# A nanobody against an RpiR-type helix-turn-helix domain

The binder covers the N-terminal helices of an HTH rpiR-type domain-containing protein from Tetragenococcus, the loop between them, and a small patch near the C-terminus. This surface mixes acidic side chains, polar groups and hydrophobic patches. All structures and outcomes here are model predictions, untested by experiment.

Target sequence: MRLEERINQVDSFSNTEYVLLEYLISSKSKVINMQAAELAKHTFTSPASVTRLSQKLGFSGFNEFKFVFKTRSE

Starting nanobody: QVQLVESGGGLVQPGGRLRLSCAASGFTFSSYIMQWYRQSPGTERELVAAISRSGGKTDYGDSVKGRFTISRDNAKTTVYLEMNSLKPEDTATYYCSALYGLRLYWGRGTQVTVSS

Predicted complex (target, then binder):
């Protein structure tokens, strides 16, 4: 299943998840070089929230999400 | 082409109310998760409210919870923000935003000013 389709199948995200998604989409070139802790710092969230969002989208964690996210820019 | 056009902003006194509207076009509206953001000069953009694709779930920023209500009318392709008990700190440009796939769309914004 494509990443866009995984996102489109989620009916709603929490406030924290929307903040993370906005940053991921708006700052893709920066995000692909970040660890979960750095992303959490930039968004005023937690590394656990980053992991939970990744898992909500069907990935094992942020690293798997990030690999797919990076390749989808093409 | 996706367009988001906000309206309903203006000048109100503290304690007042406003209703913002965001008319959407260019995609199937029911496929969008819709949000309101706001930004004051010199600050970063702040998520105010979000509403699910179906309209059945909502979430709010802590500073507006209990005072603001987001809603949507999928037949009119419009999202609303009802703002009650307005405070000077609510003064900002309010932006409608839409999430569709890996795309995040923005309107041009509408100004809300709360001042005596």
């Amino acid at each position: 299943m494509r990443l866009e389709e995984r996102i489109n199948q989620v009916d709603s995200f929490s406030n924290t998840e929307y903040v993370l998604l906005e940053y991921l989409i708006s700052s893709k070139s920066k995000v692909i070089n970040m660890q979960a802790a750095e992303l959490a710092k930039h968004t005023f969230t937690s590394p656990a929230s980053v992991t939970r969002l990744s898992q909500k989208l069907g990935f094992s964690g942020f690293n798997e999400f990030k690999f797919v996210f990076k390749t989808r820019s093409e | 082409q996706v367009q988001l056009v906000e309206s309903g902003g203006g000048l109100v006194q503290p304690g007042g109310r406003l209703r913002l509207s965001c008319a959407a076009s260019g995609f199937t509206f029911s496929s969008y998760i819709m949000q309101w953001y706001r930004q004051s000069p010199g600050t970063e953009r702040e998520l105010v409210a979000a509403i699910s694709r179906s309209g059945g779930k909502t979430d709010y920023g802590d500073s507006v919870k209990g005072r603001f209500t987001i809603s949507r009318d999928n037949a009119k392709t419009t999202v609303y923000l009802e703002m009650n008990s307005l405070k000077p700190e609510d003064t900002a440009t309010y932006y409608c935003s839409a999430l569709y796939g890996l795309r995040l769309y923005w309107g041009r914004g509408t100004q809300v000013t709360v001042s005596s």

Numbering runs sequentially along each chain, without an antibody scheme. Swaps always change the binder, and each trial is compared with the parent, the best design up to that point.

## Trial 1

S52→D/L102→Y/L104→Y, spanning CDR2 and CDR3, comes out far behind in the prediction, with no reliable docking. In the parent, S52 rests against target D11, L102 against target L3, E4, I7, F69 and R72, and L104 against target E22 and I25. Repulsion from D11 or crowding by the tyrosines could be responsible, but the swaps cannot be separated.

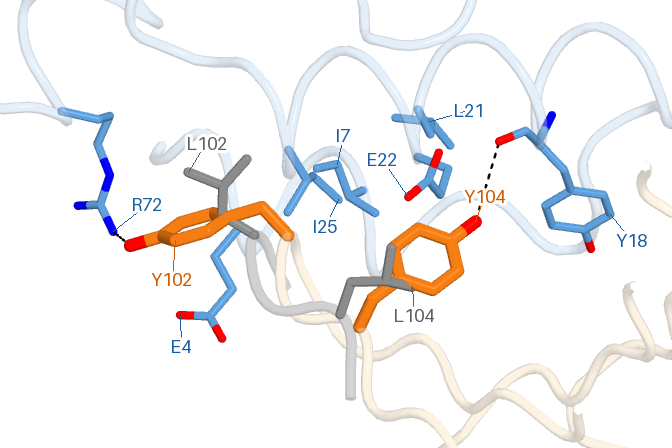
L102→Y/L104→Y near target E4, I7, E22 and I25, with old side chains gray, new ones orange and target residues blue. Throughout, dashed lines are the polar contacts of just the one model drawn; the text counts only contacts that most of the models share.

## Trial 2

With R53→H in CDR2, the modelled interaction gets weaker. Arginine lies against target N8 and hydrogen-bonds to the backbone of I7, N8 and V10, whereas histidine only grazes N8, V10 and D11. It probably lacks the reach and hydrogen-bond donors to engage that backbone.

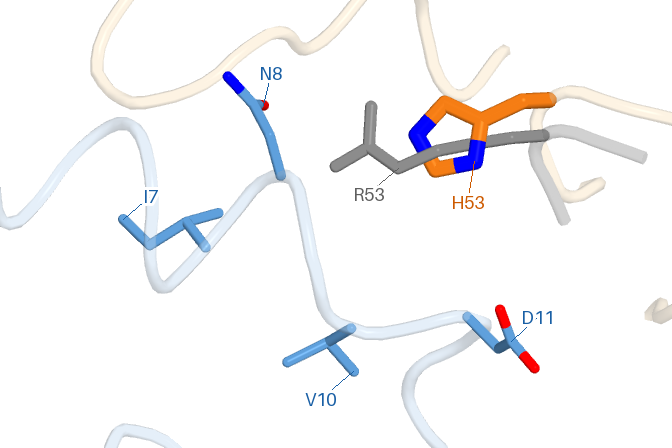
R53→H beside target I7, N8, V10 and D11.

## Trial 3

Y100→I in CDR3 is predicted to be severely damaging. Tyrosine only brushes target N8, yet its replacement leaves no trustworthy model of the complex. So faint a contact does not explain the loss; the branched side chain may disturb the loop's shape.

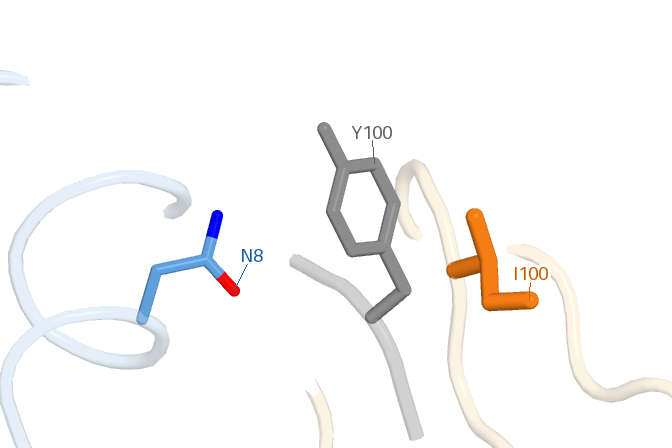
Y100→I laid onto the parent's pose, next to target N8.

## Trial 4

L104→I in CDR3 is predicted to be tolerated, with essentially no change. Both isomers lie against target E22 and I25, so similar hydrophobic bulk seems to serve equally well. The parent keeps leucine.

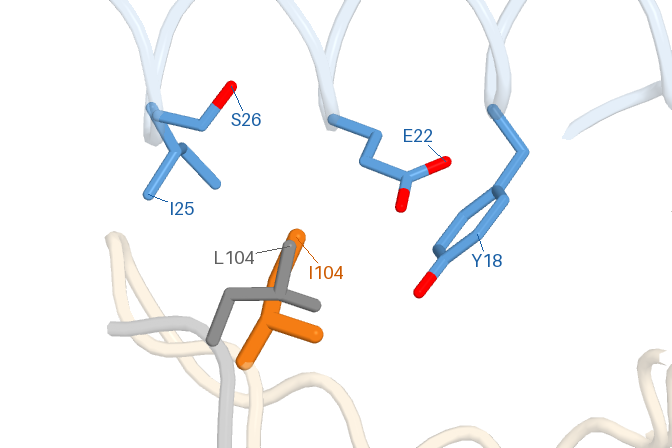
L104→I near target E22 and I25.

## Trial 5

Y100→H in CDR3 gives a better predicted binder. Where tyrosine scarcely met target N8, histidine sits against it and forms a hydrogen bond. A compact ring with polar nitrogens plausibly suits the asparagine amide, an option isoleucine lacks. This design becomes the parent.

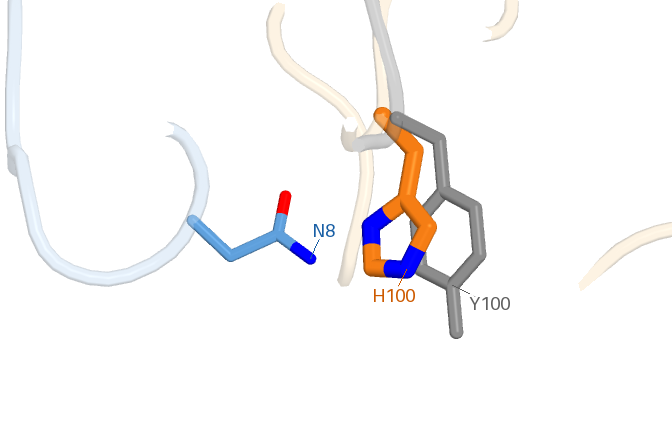
Y100→H beside target N8.

## Trial 6

Q35→F in CDR1 comes out behind in the prediction. Phenylalanine presses against target Y18, which glutamine hardly reached, but binder I33 loses Y18 and binder D59 loses target S14. The new ring may gain its contact at its neighbours' expense.

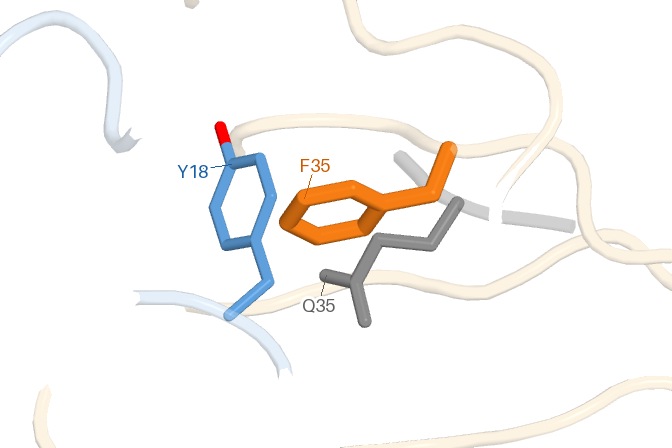
Q35→F beside target Y18.

## Trial 7

Q35→K, at the same CDR1 position, makes a poorer predicted binder. Lysine turns the faint contact with target Y18 into close packing and forms a salt bridge with target E22. Binder Y37 gains a hydrogen bond to E22, and the backbone of binder Y60 gains one to target N15, while binder D59 loses target S14. These mostly favorable changes do not explain the result, though burying a charge may carry a cost.

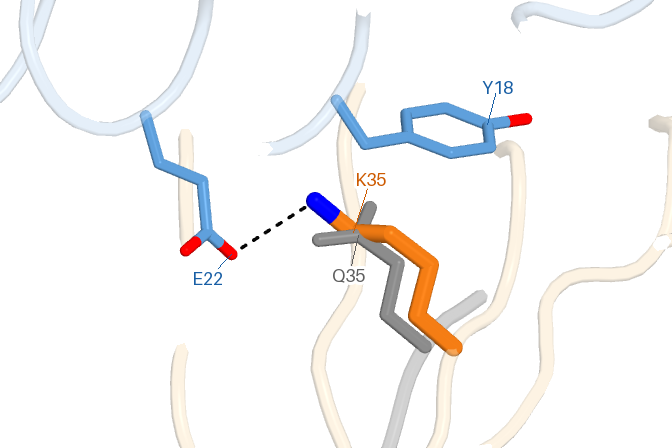
Q35→K near target Y18 and E22.

## Trial 8

D59→Y/L99→F/G101→L, across CDR2 and CDR3, is predicted to be highly damaging and yields no dependable pose. In the parent, D59 touches target S14 and N15 and hydrogen-bonds to the N15 backbone, L99 skims target L21 and I25, and the G101 backbone hydrogen-bonds to target N8. Every swap adds bulk, so crowding is plausible, but none can be singled out.

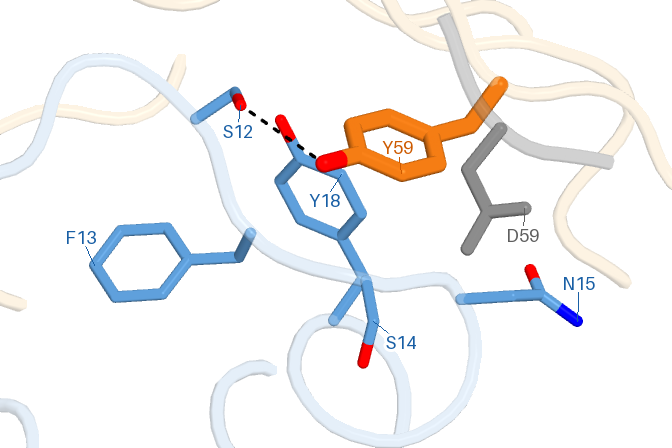
D59→Y near target F13, S14, N15 and Y18.

## Trial 9

With Q35→F/D59→T/L104→Q, one swap in each CDR, the modelled interaction gets much stronger. F35 lies against target Y18, which glutamine barely met. T59 gives up aspartate's packing on target S14 and N15 and its backbone hydrogen bond, only brushing F13, N15 and Y18. Q104 keeps leucine's contact with target I25 but not E22.

The contacts alone do not explain the gain, although removing a negative charge near an acidic surface may help. Since Q35→F alone fell behind, the benefit appears to need one or both of the other swaps. All three pass into the new parent.

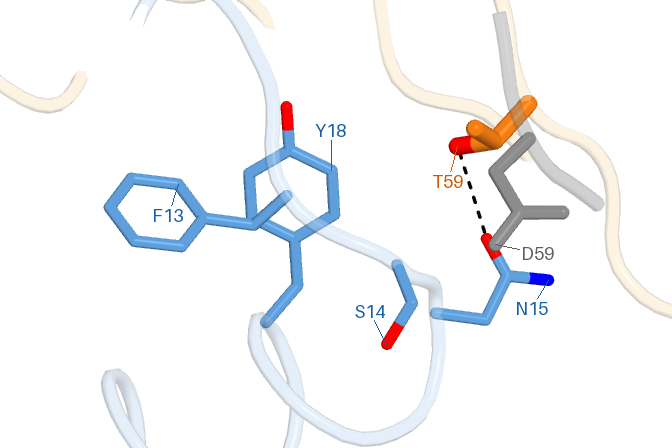
D59→T near target F13, S14, N15 and Y18.

## Trial 10

Q104→N in CDR3 falls far behind in the prediction. Glutamine rests on target I25, while asparagine only grazes E22 and I25; binder T59 gains contact with target N15. Asparagine may fall short because it offers neither glutamine's reach nor the hydrophobic surface of leucine and isoleucine.

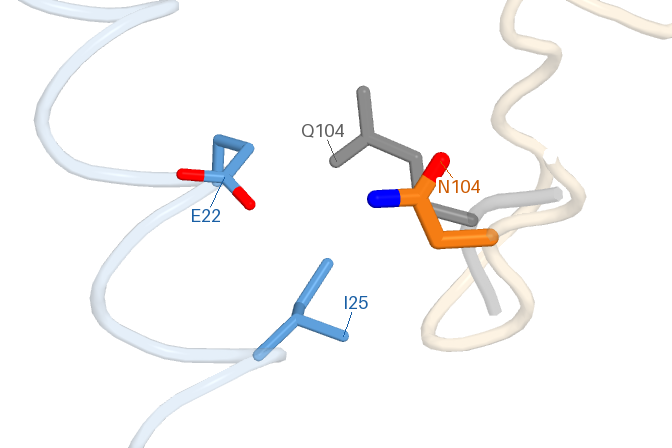
Q104→N near target E22 and I25.

## Trial 11

K57→R in CDR2 weakens the modelled interaction. Arginine keeps lysine's contact with target S12 and adds a salt bridge to D11. Binder T59 gains a hydrogen bond to the target F13 backbone and contact with N15, but binder Q104 loses target I25. The contacts offer no clear explanation, and an added salt bridge evidently does not guarantee improvement.

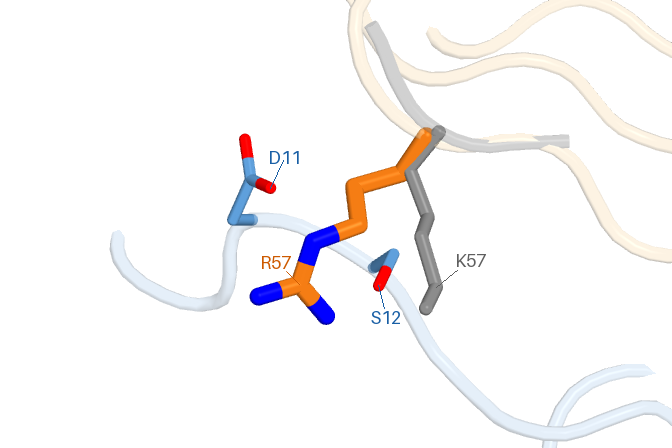
K57→R beside target D11 and S12.

## Trial 12

S52→N in CDR2 is predicted to be advantageous. Serine simply touches target D11, whereas asparagine hydrogen-bonds to it, probably because the longer amide reaches the acid without adding a like charge. Binder K57 now forms a salt bridge with D11, and binder L47 and T59 gain contacts with target V19 and S14, respectively. The gain comes despite binder R53 losing its bond to the target I7 backbone and binder Q104 losing target I25. N52 is carried forward in the new parent.

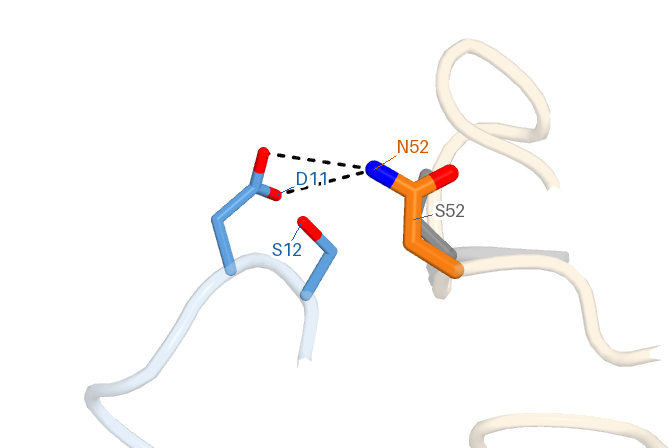
S52→N beside target D11 and S12.

## Trial 13

L99→I in CDR3 makes a much poorer predicted binder. Isoleucine sits more closely against target I25 than leucine did, but binder Y37 loses target E22, and binder T59 trades target S14 and N15 for Y18. Branching near the backbone may shift how the whole nanobody sits.

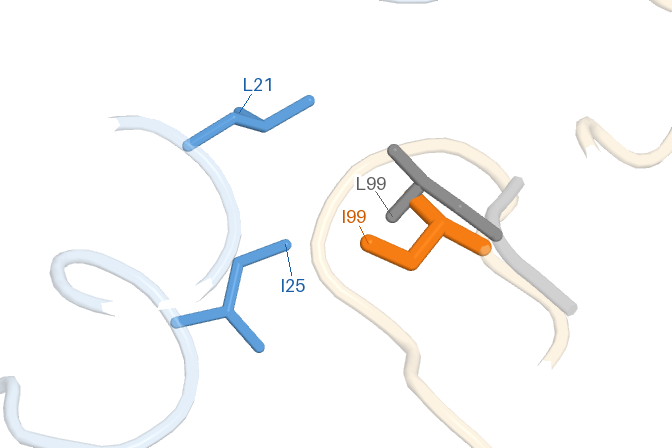
L99→I near target L21 and I25.

## Trial 14

N52→A/R53→F/L99→F, in CDR2 and CDR3, comes out far behind in the prediction, without a credible docked structure. Alanine and phenylalanine cannot supply the hydrogen bonds from N52 to target D11 or from R53 to the target N8 and V10 backbone. Position 99, which only skimmed target I25, also grows. The lost polar groups are a plausible cause, though no swap is isolated.

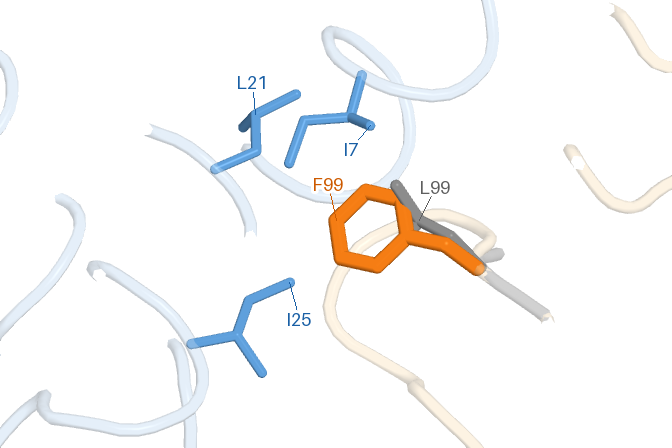
L99→F laid onto the parent's pose, near target I7, L21 and I25.

## Trial 15

N52→S/T59→D/G101→D, again in CDR2 and CDR3, is predicted to be very damaging, and the pose becomes uncertain. The parent uses N52 and the G101 backbone to hydrogen-bond to target D11 and N8, respectively, while T59 touches target S14 and N15. Both S52 and D59 appeared in earlier docked designs, which casts suspicion on D101 without isolating it. Added negative charge or lost glycine flexibility could matter.

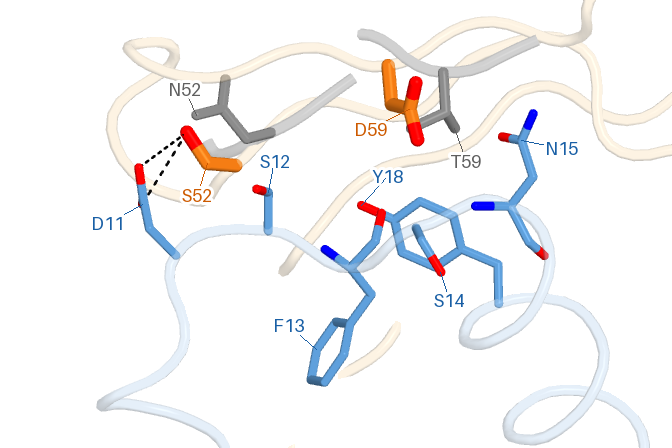
T59→D/N52→S near target D11, S12, S14 and N15.

## Trial 16

R53→I/K57→I/H100→K, also in CDR2 and CDR3, gives a far poorer predicted binder with no convincing pose. The isoleucines cannot reproduce R53's hydrogen bonds to the target N8 and V10 backbone or K57's salt bridge to target D11. Lysine replaces the ring that hydrogen-bonded to N8. Stripping these polar contacts together probably hurts, but their shares are unknown.

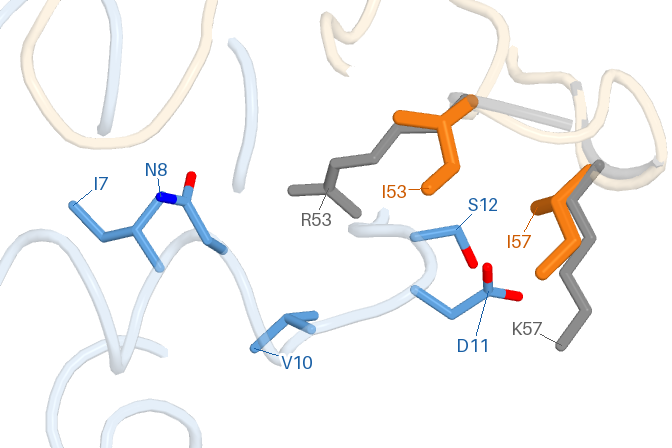
R53→I/K57→I laid onto the parent's pose, near target N8, V10, D11 and S12.

## Trial 17

With K57→E in CDR2, the modelled interaction gets much weaker. Glutamate still touches target S12 and even hydrogen-bonds to it, but the salt bridge with D11 gives way to a close pair of negative charges. Binder T59 moves from target S14 toward F13 and Y18, and binder L47 and W106 lose target V19 and E22, respectively. Repulsion is the likely cause.

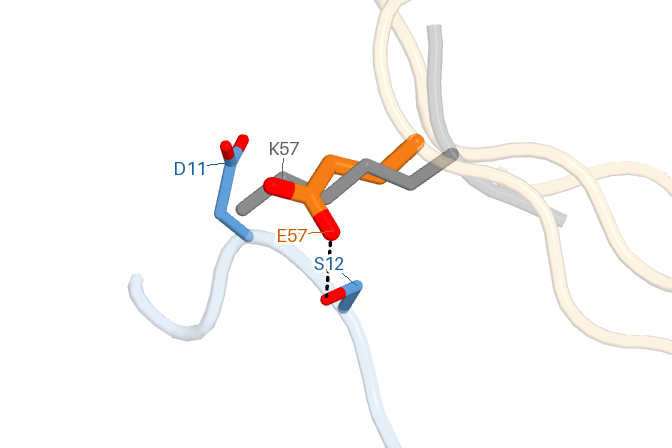
K57→E beside target D11 and S12.

## Trial 18

R53→W in CDR2 lands far behind in the prediction. Tryptophan lies against target V10 and D11 but lacks arginine's hydrogen bonds to the N8 and V10 backbone. Binder N52 gains a bond to the D11 backbone and binder L102 reaches target R72, yet K57's salt bridge becomes a simple contact, and binder Y37 and T59 lose target E22 and S14, respectively. As with histidine, a ring seems a poor substitute for arginine's long, hydrogen-bonding side chain.

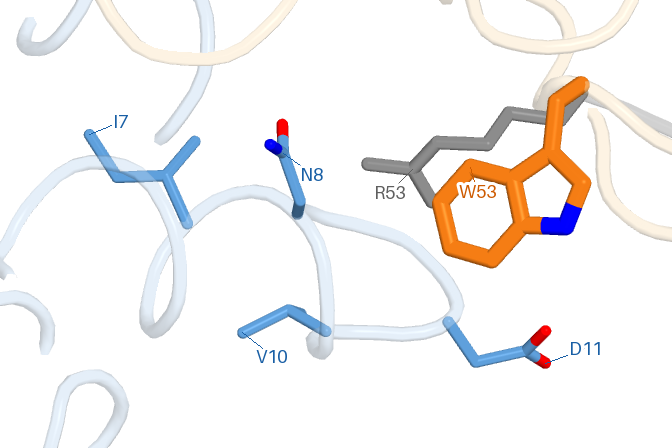
R53→W beside target I7, N8, V10 and D11.

## The best design

The design from trial 12 is the best overall, carrying Q35→F/S52→N/D59→T/Y100→H/L104→Q. It is a far better predicted binder than the start, and its interface is modelled with confidence.

Final nanobody: QVQLVESGGGLVQPGGRLRLSCAASGFTFSSYIMFWYRQSPGTERELVAAINRSGGKTTYGDSVKGRFTISRDNAKTTVYLEMNSLKPEDTATYYCSALHGLRQYWGRGTQVTVSS

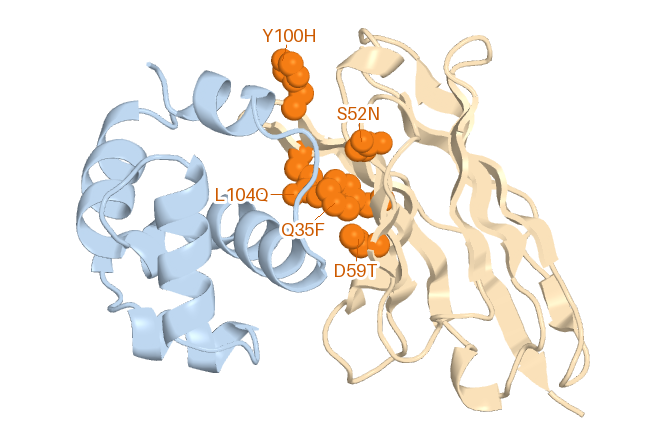
The whole final complex, with the target pale blue, the binder pale orange and the side chains that differ from the start as orange spheres.

## What this target wants from a binder

Around target N8 to S12, the predictions favor well-placed polar groups: binder R53 against the N8 and V10 backbone, H100 and the G101 backbone against N8, and N52 and K57 against D11. Lysine is preferred even to arginine at 57.

The modelled interface also rests on hydrophobic and aromatic side chains. Binder L102 covers target L3, E4, I7 and F69, while I33, F35 and A50 meet Y18. In the framework, L47 touches target V19, Y37 and W106 touch E22, and the Y60 backbone bonds to N15. Most of these were never varied alone. F35, T59 and Q104 are favored as a set, with no separate credit.

The predictions disfavor an acid at 57 beside target D11, rings at 53, lysine at 35, isoleucine at 99 or 100, and asparagine at 104. Combinations that replace G101 or strip several polar contacts also fare badly. They favor a new contact only in context, as several swaps that added one still fell behind.